The target was a BolA family transcriptional regulator from Fastidiosibacteraceae: MNTLEKEIIDKLEKAFSPSTLELIDETHKHQKHKQFQAGKSHFKLRIASEQLSSLSTLKAHQAIYTCLGELMQTQIHALSIQIDKS

The starting binder was a 123-residue nanobody: QVQLVESGGGMVQPGGSLRLSCAASGFTFSSPNMHWVRRAPGKGPEWVSTIRLDDGATYYADSVKGRFTISRDNAKNTLYLQMNSLKPEDTALYYCAKYQYRYSGGIRTRMYWGQGTQVTVSS

Predicted starting complex, target first:
Amino acid sequence: MNTLEKEIIDKLEKAFSPSTLELIDETHKHQKHKQFQAGKSHFKLRIASEQLSSLSTLKAHQAIYTCLGELMQTQIHALSIQIDKS
Amino acid sequence: QVQLVESGGGMVQPGGSLRLSCAASGFTFSSPNMHWVRRAPGKGPEWVSTIRLDDGATYYADSVKGRFTISRDNAKNTLYLQMNSLKPEDTALYYCAKYQYRYSGGIRTRMYWGQGTQVTVSS
Repeated sequence: MNTLEKEIIDKLEKAFSPSTLELIDETHKHQKHKQFQAGKSHFKLRIASEQLSSLSTLKAHQAIYTCLGELMQTQIHALSIQIDKS
Repeated sequence: QVQLVESGGGMVQPGGSLRLSCAASGFTFSSPNMHWVRRAPGKGPEWVSTIRLDDGATYYADSVKGRFTISRDNAKNTLYLQMNSLKPEDTALYYCAKYQYRYSGGIRTRMYWGQGTQVTVSS
């Protein structure tokens, strides 16, 4: 588990107290895309949290983006979010 | 197998103090963080406090800052929450929580909670 993955997980655990969280690095699936940006990662996030489940999909995604803050600007190229029932 | 056991809850008057304990065992590949989380009647889980076991850093929700202190005893593998200046809104079932990691094509984390210990603050 690298430093970026650790930071993402730590932030989400503190903010949302998820019962489960899955973070998958999918960067390799996008290396052949013309939109691929070297040095930035593609992640799939699955997260089960009562706090997020109580929000609309839009507000839950916004809460996650706000939580991750500048990581979304500097180190994460794409983040696919699936919010599971807690 | 992982186990968490909370204790030290009870009934106290407003302004009173309690010290909660949590015994943790069986975690092998896990987060360096341990947490206190509470669930008040009719509400979802609320994060209260975190301690990072590798460097001792502590974090608190705004609602408890200055009143609660998280600590640990490495020799006993025990987590504590000292609760001072208790208020009726602190009434809740208190859990300690720790995340176990599993690597399977990605990183999965799962929170484990104990049975909880009840704290009731009433006049």

The site spanned the target's N-terminal helix and a neighbouring strand. The binder's CDR3 loop paired backbone to backbone with target Ser19, Leu21 and Leu23, while CDR1 and CDR2 met the helix. Numbering is sequential along each chain. None of these binders was made or tested, so all structures and outcomes are predictions.

## Trial 1: Arg108→Val

In CDR3, Arg108 lay against target Glu22 and formed a salt bridge with it. With valine there, predicted affinity climbed, and this became the working design. Val108 still touched Glu22, and binder Thr109 gained a hydrogen bond to target Glu13. Valine's preference for strands may have outweighed the lost charge pair.

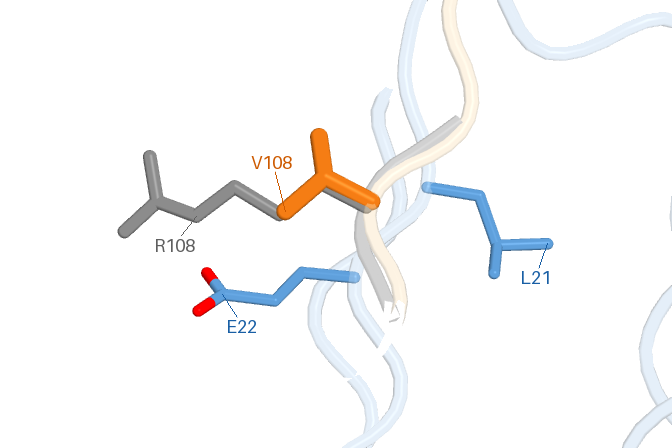
Arg108→Val, with the old side chain gray, the new one orange, and target Leu21 and Glu22 blue. Throughout, dashed lines are the polar contacts of just the one model drawn; the description keeps to bonds found in a majority of the models.

## Trial 2: Met111→Ser

CDR3's Met111 rested on target Ser19, their backbones hydrogen-bonded. Versus the working design, the serine variant was predicted to bind far worse. It had no reliable placement on the target, perhaps because serine lacks methionine's long, nonpolar packing surface.

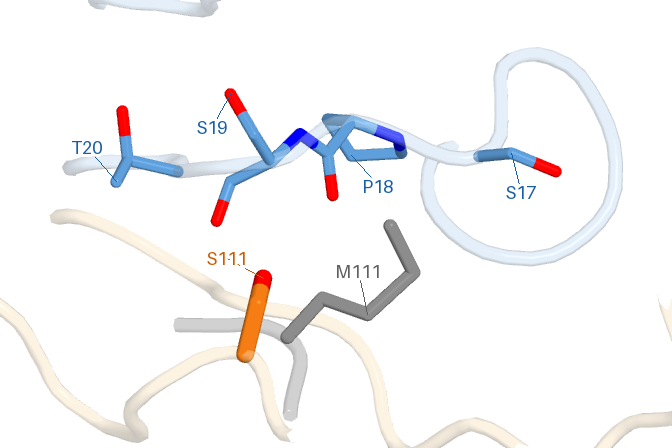
Met111→Ser laid onto the earlier design's pose, beside target Ser17, Pro18, Ser19 and Thr20.

## Trial 3: Tyr103→Gly

Tyr103, also in CDR3, hydrogen-bonded to the backbone of target Met1. Glycine pushed modelled binding sharply downward, leaving the pose uncertain. Removing the whole side chain probably left a gap and loosened the loop.

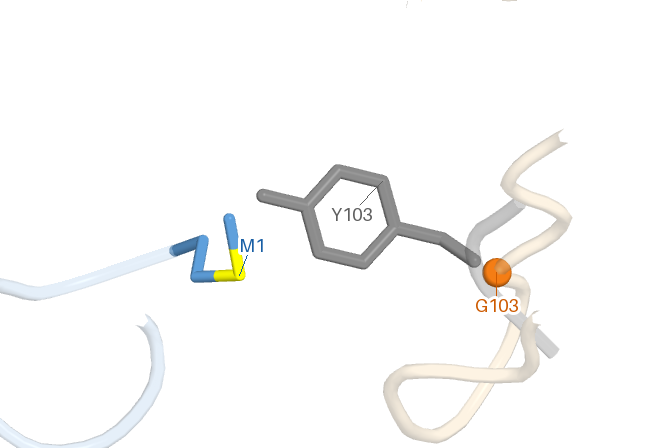
Tyr103→Gly beside target Met1.

## Trial 4: Thr109→Lys

CDR3's Thr109 touched target Ile9, hydrogen-bonded to Glu13 and paired with the Leu21 backbone. When lysine replaced it, predicted affinity plunged, and no convincing complex emerged. Lysine could in principle pair with the glutamate, but was probably too long for this spot between helix and strand.

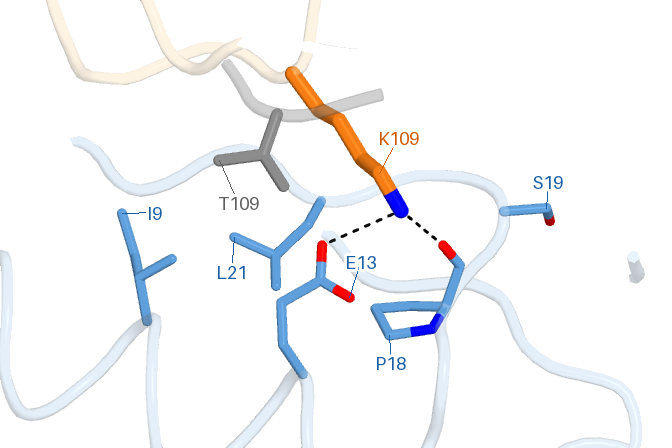
Thr109→Lys among target Ile9, Glu13 and Leu21.

## Trial 5: Arg110→His

Arg110 in CDR3 leaned on Thr20 of the target strand. With histidine, computed binding was much worse than the working design's. The new contacts were uncertain, but a short, rigid ring may not lie across the strand as arginine's flexible chain can.

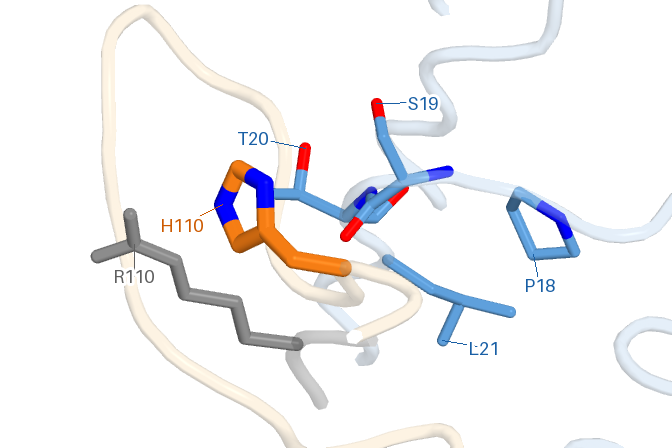
Arg110→His laid onto the earlier design's pose, near target Ser19, Thr20 and Leu21.

## Trial 6: Gly106→Gln

CDR3's Gly106 only grazed target Leu23 and Ile24. Glutamine drove predicted binding far down, and the binder could not be placed with confidence. The loop may need glycine's small size or unusual backbone angles as it approaches the strand.

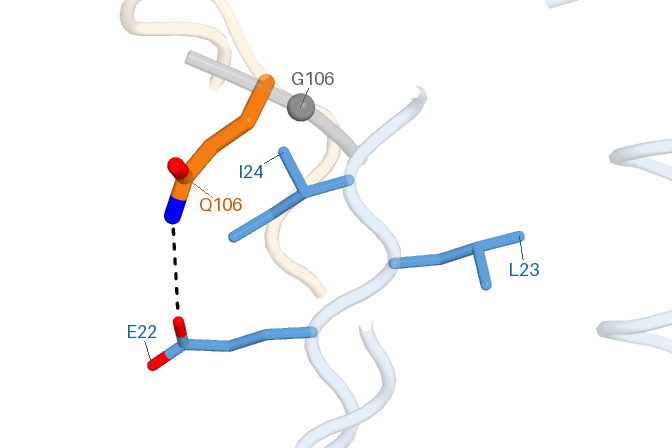
Gly106→Gln beside target Glu22, Leu23 and Ile24.

## Trial 7: Arg52→Ile

In CDR2, Arg52 formed a salt bridge with Asp10 on the target helix. With isoleucine in its place, expected affinity fell steeply. No dependable pose remained, plausibly because a short hydrocarbon offers an aspartate neither charge nor hydrogen bonds.

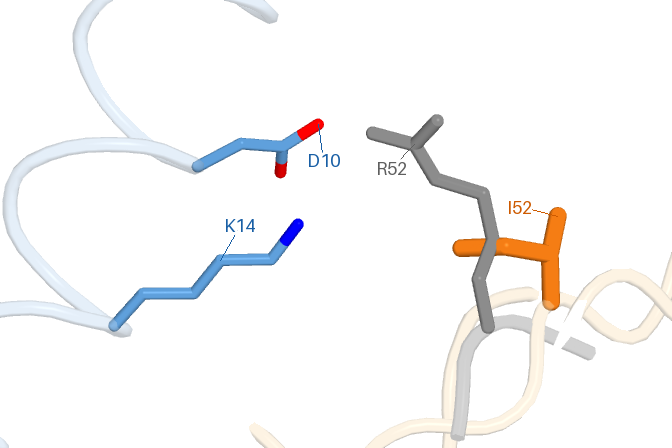
Arg52→Ile near target Asp10 and Lys14.

## Trial 8: Asn33→Arg

CDR1's Asn33 hydrogen-bonded to the same target Asp10. Against the working design, the arginine variant bound far worse in the prediction, with no clear docking position. Although its charge complements aspartate, arginine may have crowded a spot already served by binder Arg52.

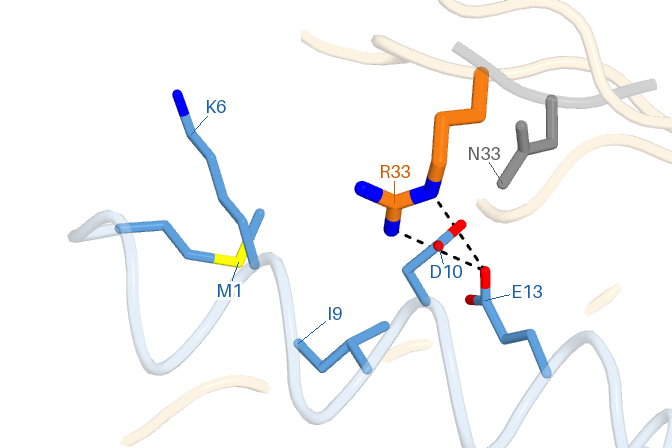
Asn33→Arg near target Lys6, Ile9, Asp10 and Glu13.

## Trial 9: Tyr101→Phe

Tyr101 in CDR3 sat against target Met1. Phenylalanine, which lacks only the hydroxyl, sent computed binding sharply downward and left the complex in doubt. The tyrosine's contacts did not explain so large a loss.

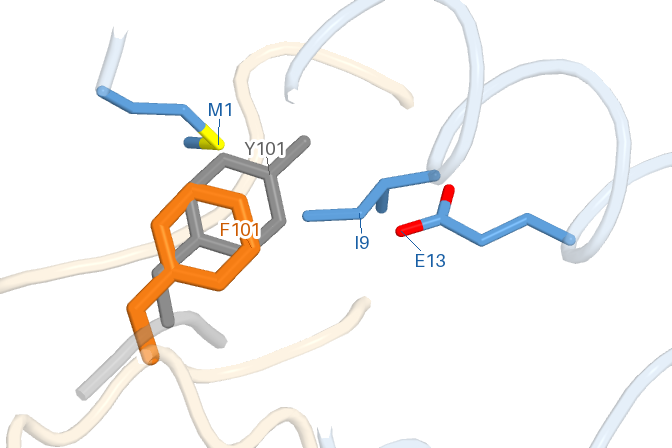
Tyr101→Phe near target Met1, Ile9 and Glu13.

## Trial 10: Ile107→Phe

CDR3's Ile107 nestled against target Met1 and Ile9 while pairing with the Leu23 backbone. Where phenylalanine took over, predicted affinity dropped heavily. There was no trustworthy pose to inspect, but both side chains are hydrophobic, so the ring's size or shape was the likely problem.

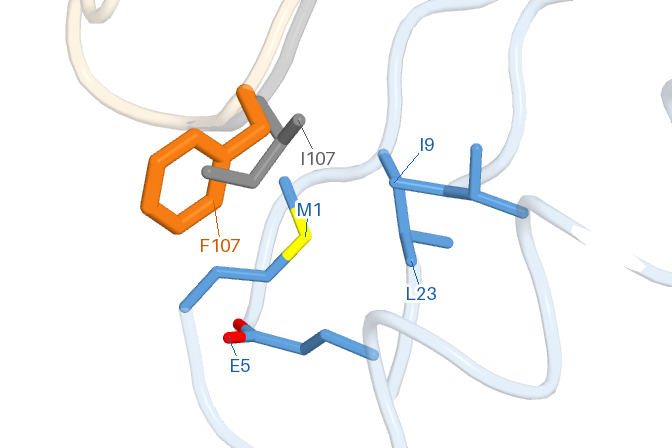
Ile107→Phe among target Met1, Glu5, Ile9 and Leu23.

## Trial 11: Met111→Gln

This edit replaced binder Met111, the partner of target Ser19, with a polar residue of similar length. Modelled binding was far weaker than the working design's, and the pose was unresolved. Length alone apparently could not stand in for methionine's greasy character.

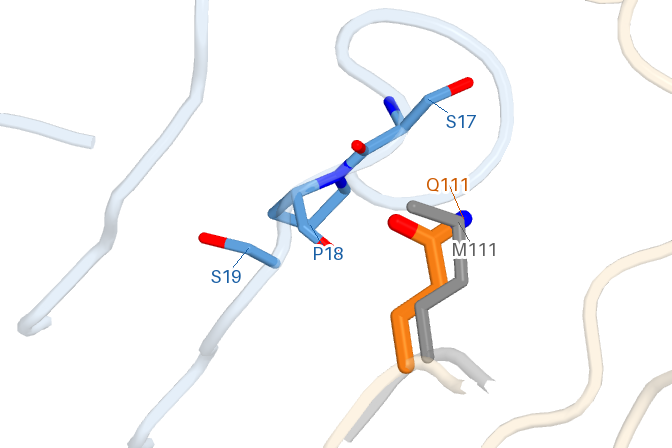
Met111→Gln beside target Ser17, Pro18 and Ser19.

## Trial 12: Val108→Thr

Binder Val108 rested on target Glu22, and threonine kept its shape while trading a methyl for a hydroxyl. The swap pushed predicted binding downward. Thr108 only brushed target Leu21 and Glu22, binder Thr109 lost its bond to target Glu13, and binder Arg110 came off target Thr20. A fully nonpolar branch seemed to seat this stretch better.

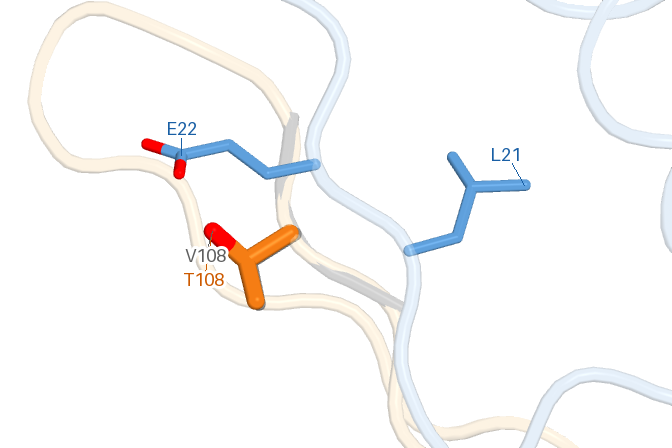
Val108→Thr beside target Leu21 and Glu22.

## Trial 13: Ile107→Tyr

Tyrosine replaced binder Ile107, which touched target Met1 and Ile9. With this edit, computed affinity fell a long way. Tyr107 kept the backbone pairing with target Leu23, touched Met1 and Glu5, and hydrogen-bonded to the Met1 backbone, but lost Ile9. Binder Thr50 gained contact with target Lys14, while binder Tyr103 and Thr109 lost their bonds to target Met1 and Glu13. The bulky ring probably made its contacts at its neighbours' expense.

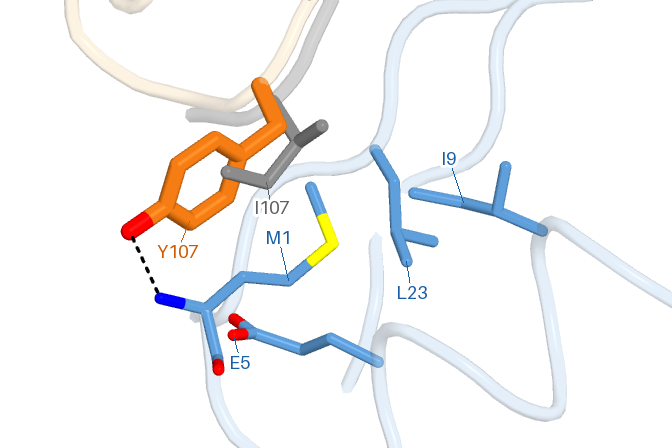
Ile107→Tyr among target Met1, Glu5, Ile9 and Leu23.

## Trial 14: Met111→Asn

Binder Met111, lying on target Ser19, was exchanged for a short amide. Compared with the working design, this variant was expected to bind much worse, and its placement was unreliable. Like serine and glutamine, asparagine probably lacked the nonpolar surface this position needed.

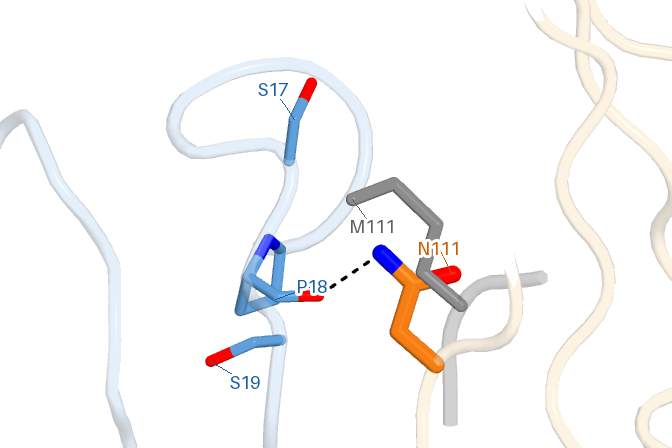
Met111→Asn beside target Ser17, Pro18 and Ser19.

## Trial 15: Tyr99→His

CDR3's Tyr99 pressed against target Glu13 and Pro18 and hydrogen-bonded to the proline's backbone. Histidine pulled predicted binding far down, with no credible pose. The smaller ring likely could not both fill the space and reach that backbone.

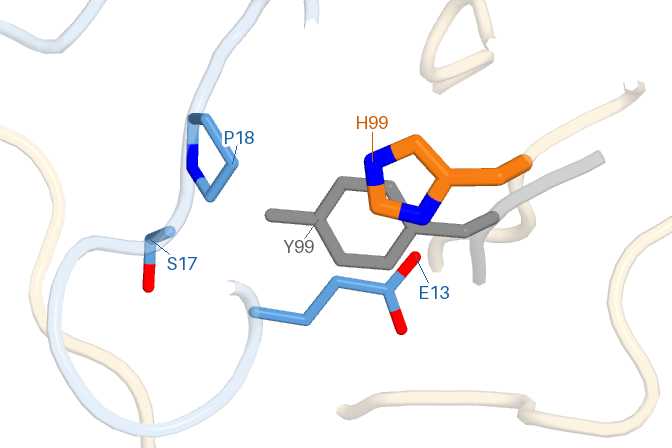
Tyr99→His near target Glu13, Ser17 and Pro18.

## Trial 16: Tyr103→Arg

Arginine replaced binder Tyr103, which bonded to the backbone of target Met1. Here predicted affinity was roughly preserved, and the working design, still carrying only Arg108→Val, stayed as it was. Arg103 skimmed target Met1 and Glu5, binder Thr109 gained packing against target Leu21, and binder Asn33 lost its bond to target Asp10. Set beside the glycine result, this suggested that a sizeable side chain mattered more than tyrosine's hydrogen bond.

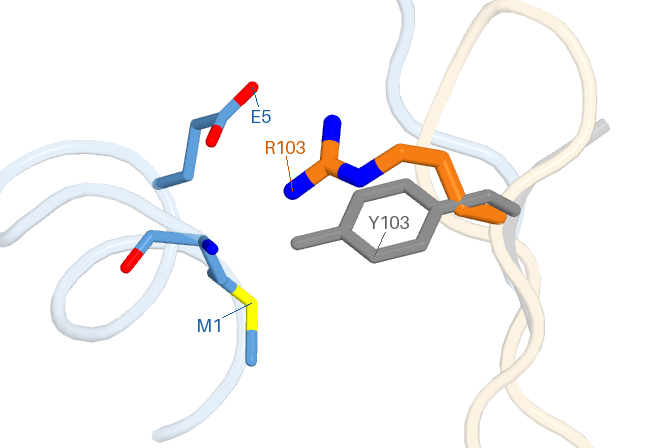
Tyr103→Arg near target Met1 and Glu5.

## Trial 17: Thr109→Ser

Serine removed a methyl from binder Thr109, which touched target Ile9 and bonded to Glu13 and the Leu21 backbone. Versus the working design, this variant was predicted to bind far better, and the edit was kept. Ser109 held on to those hydrogen bonds but gave up Ile9, while Phe29 in the binder's CDR1 gained contact with target Met1. The smaller residue may have let the binder settle more comfortably against the helix.

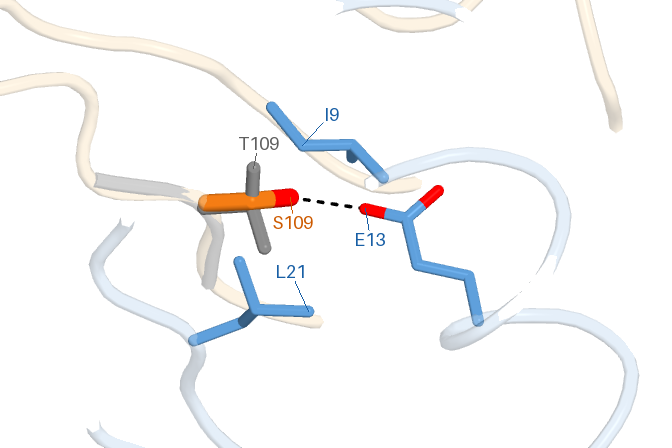
Thr109→Ser among target Ile9, Glu13 and Leu21.

## What this target wants

The best design carried Arg108→Val and Thr109→Ser, with a confidently modelled interface and far better predicted binding than the start: QVQLVESGGGMVQPGGSLRLSCAASGFTFSSPNMHWVRRAPGKGPEWVSTIRLDDGATYYADSVKGRFTISRDNAKNTLYLQMNSLKPEDTALYYCAKYQYRYSGGIVSRMYWGQGTQVTVSS

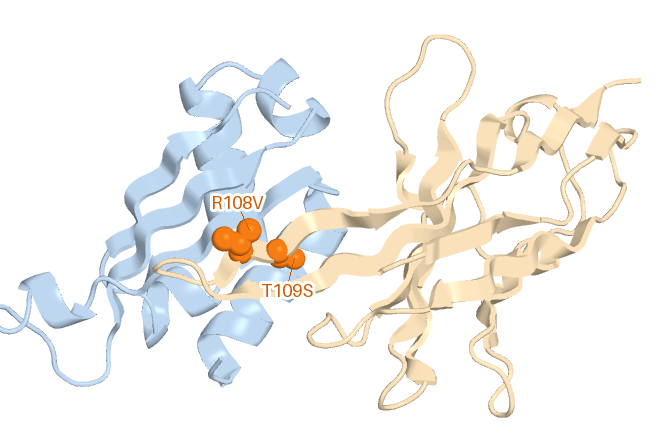
The final complex, with the target pale blue, the binder pale orange, and Arg108→Val and Thr109→Ser as orange spheres.

The predictions favored a CDR3 that ran along the target strand, pairing backbones through binder positions 107, 109 and 111. They preferred isoleucine to an aromatic at 107, valine to arginine or threonine at 108, a small hydroxyl at 109 for target Glu13, and methionine to polar residues at 111.

Around that core, they favored keeping binder Gly106 and Arg110 along the strand, binder Tyr99 and Tyr101 against target Pro18 and Met1, and binder Asn33 and Arg52 at target Asp10. Binder position 103 accepted tyrosine or arginine, but not glycine. Above all, the predictions argued against extra bulk at binder positions 33, 106, 107 and 109, even when the larger residue offered a complementary charge.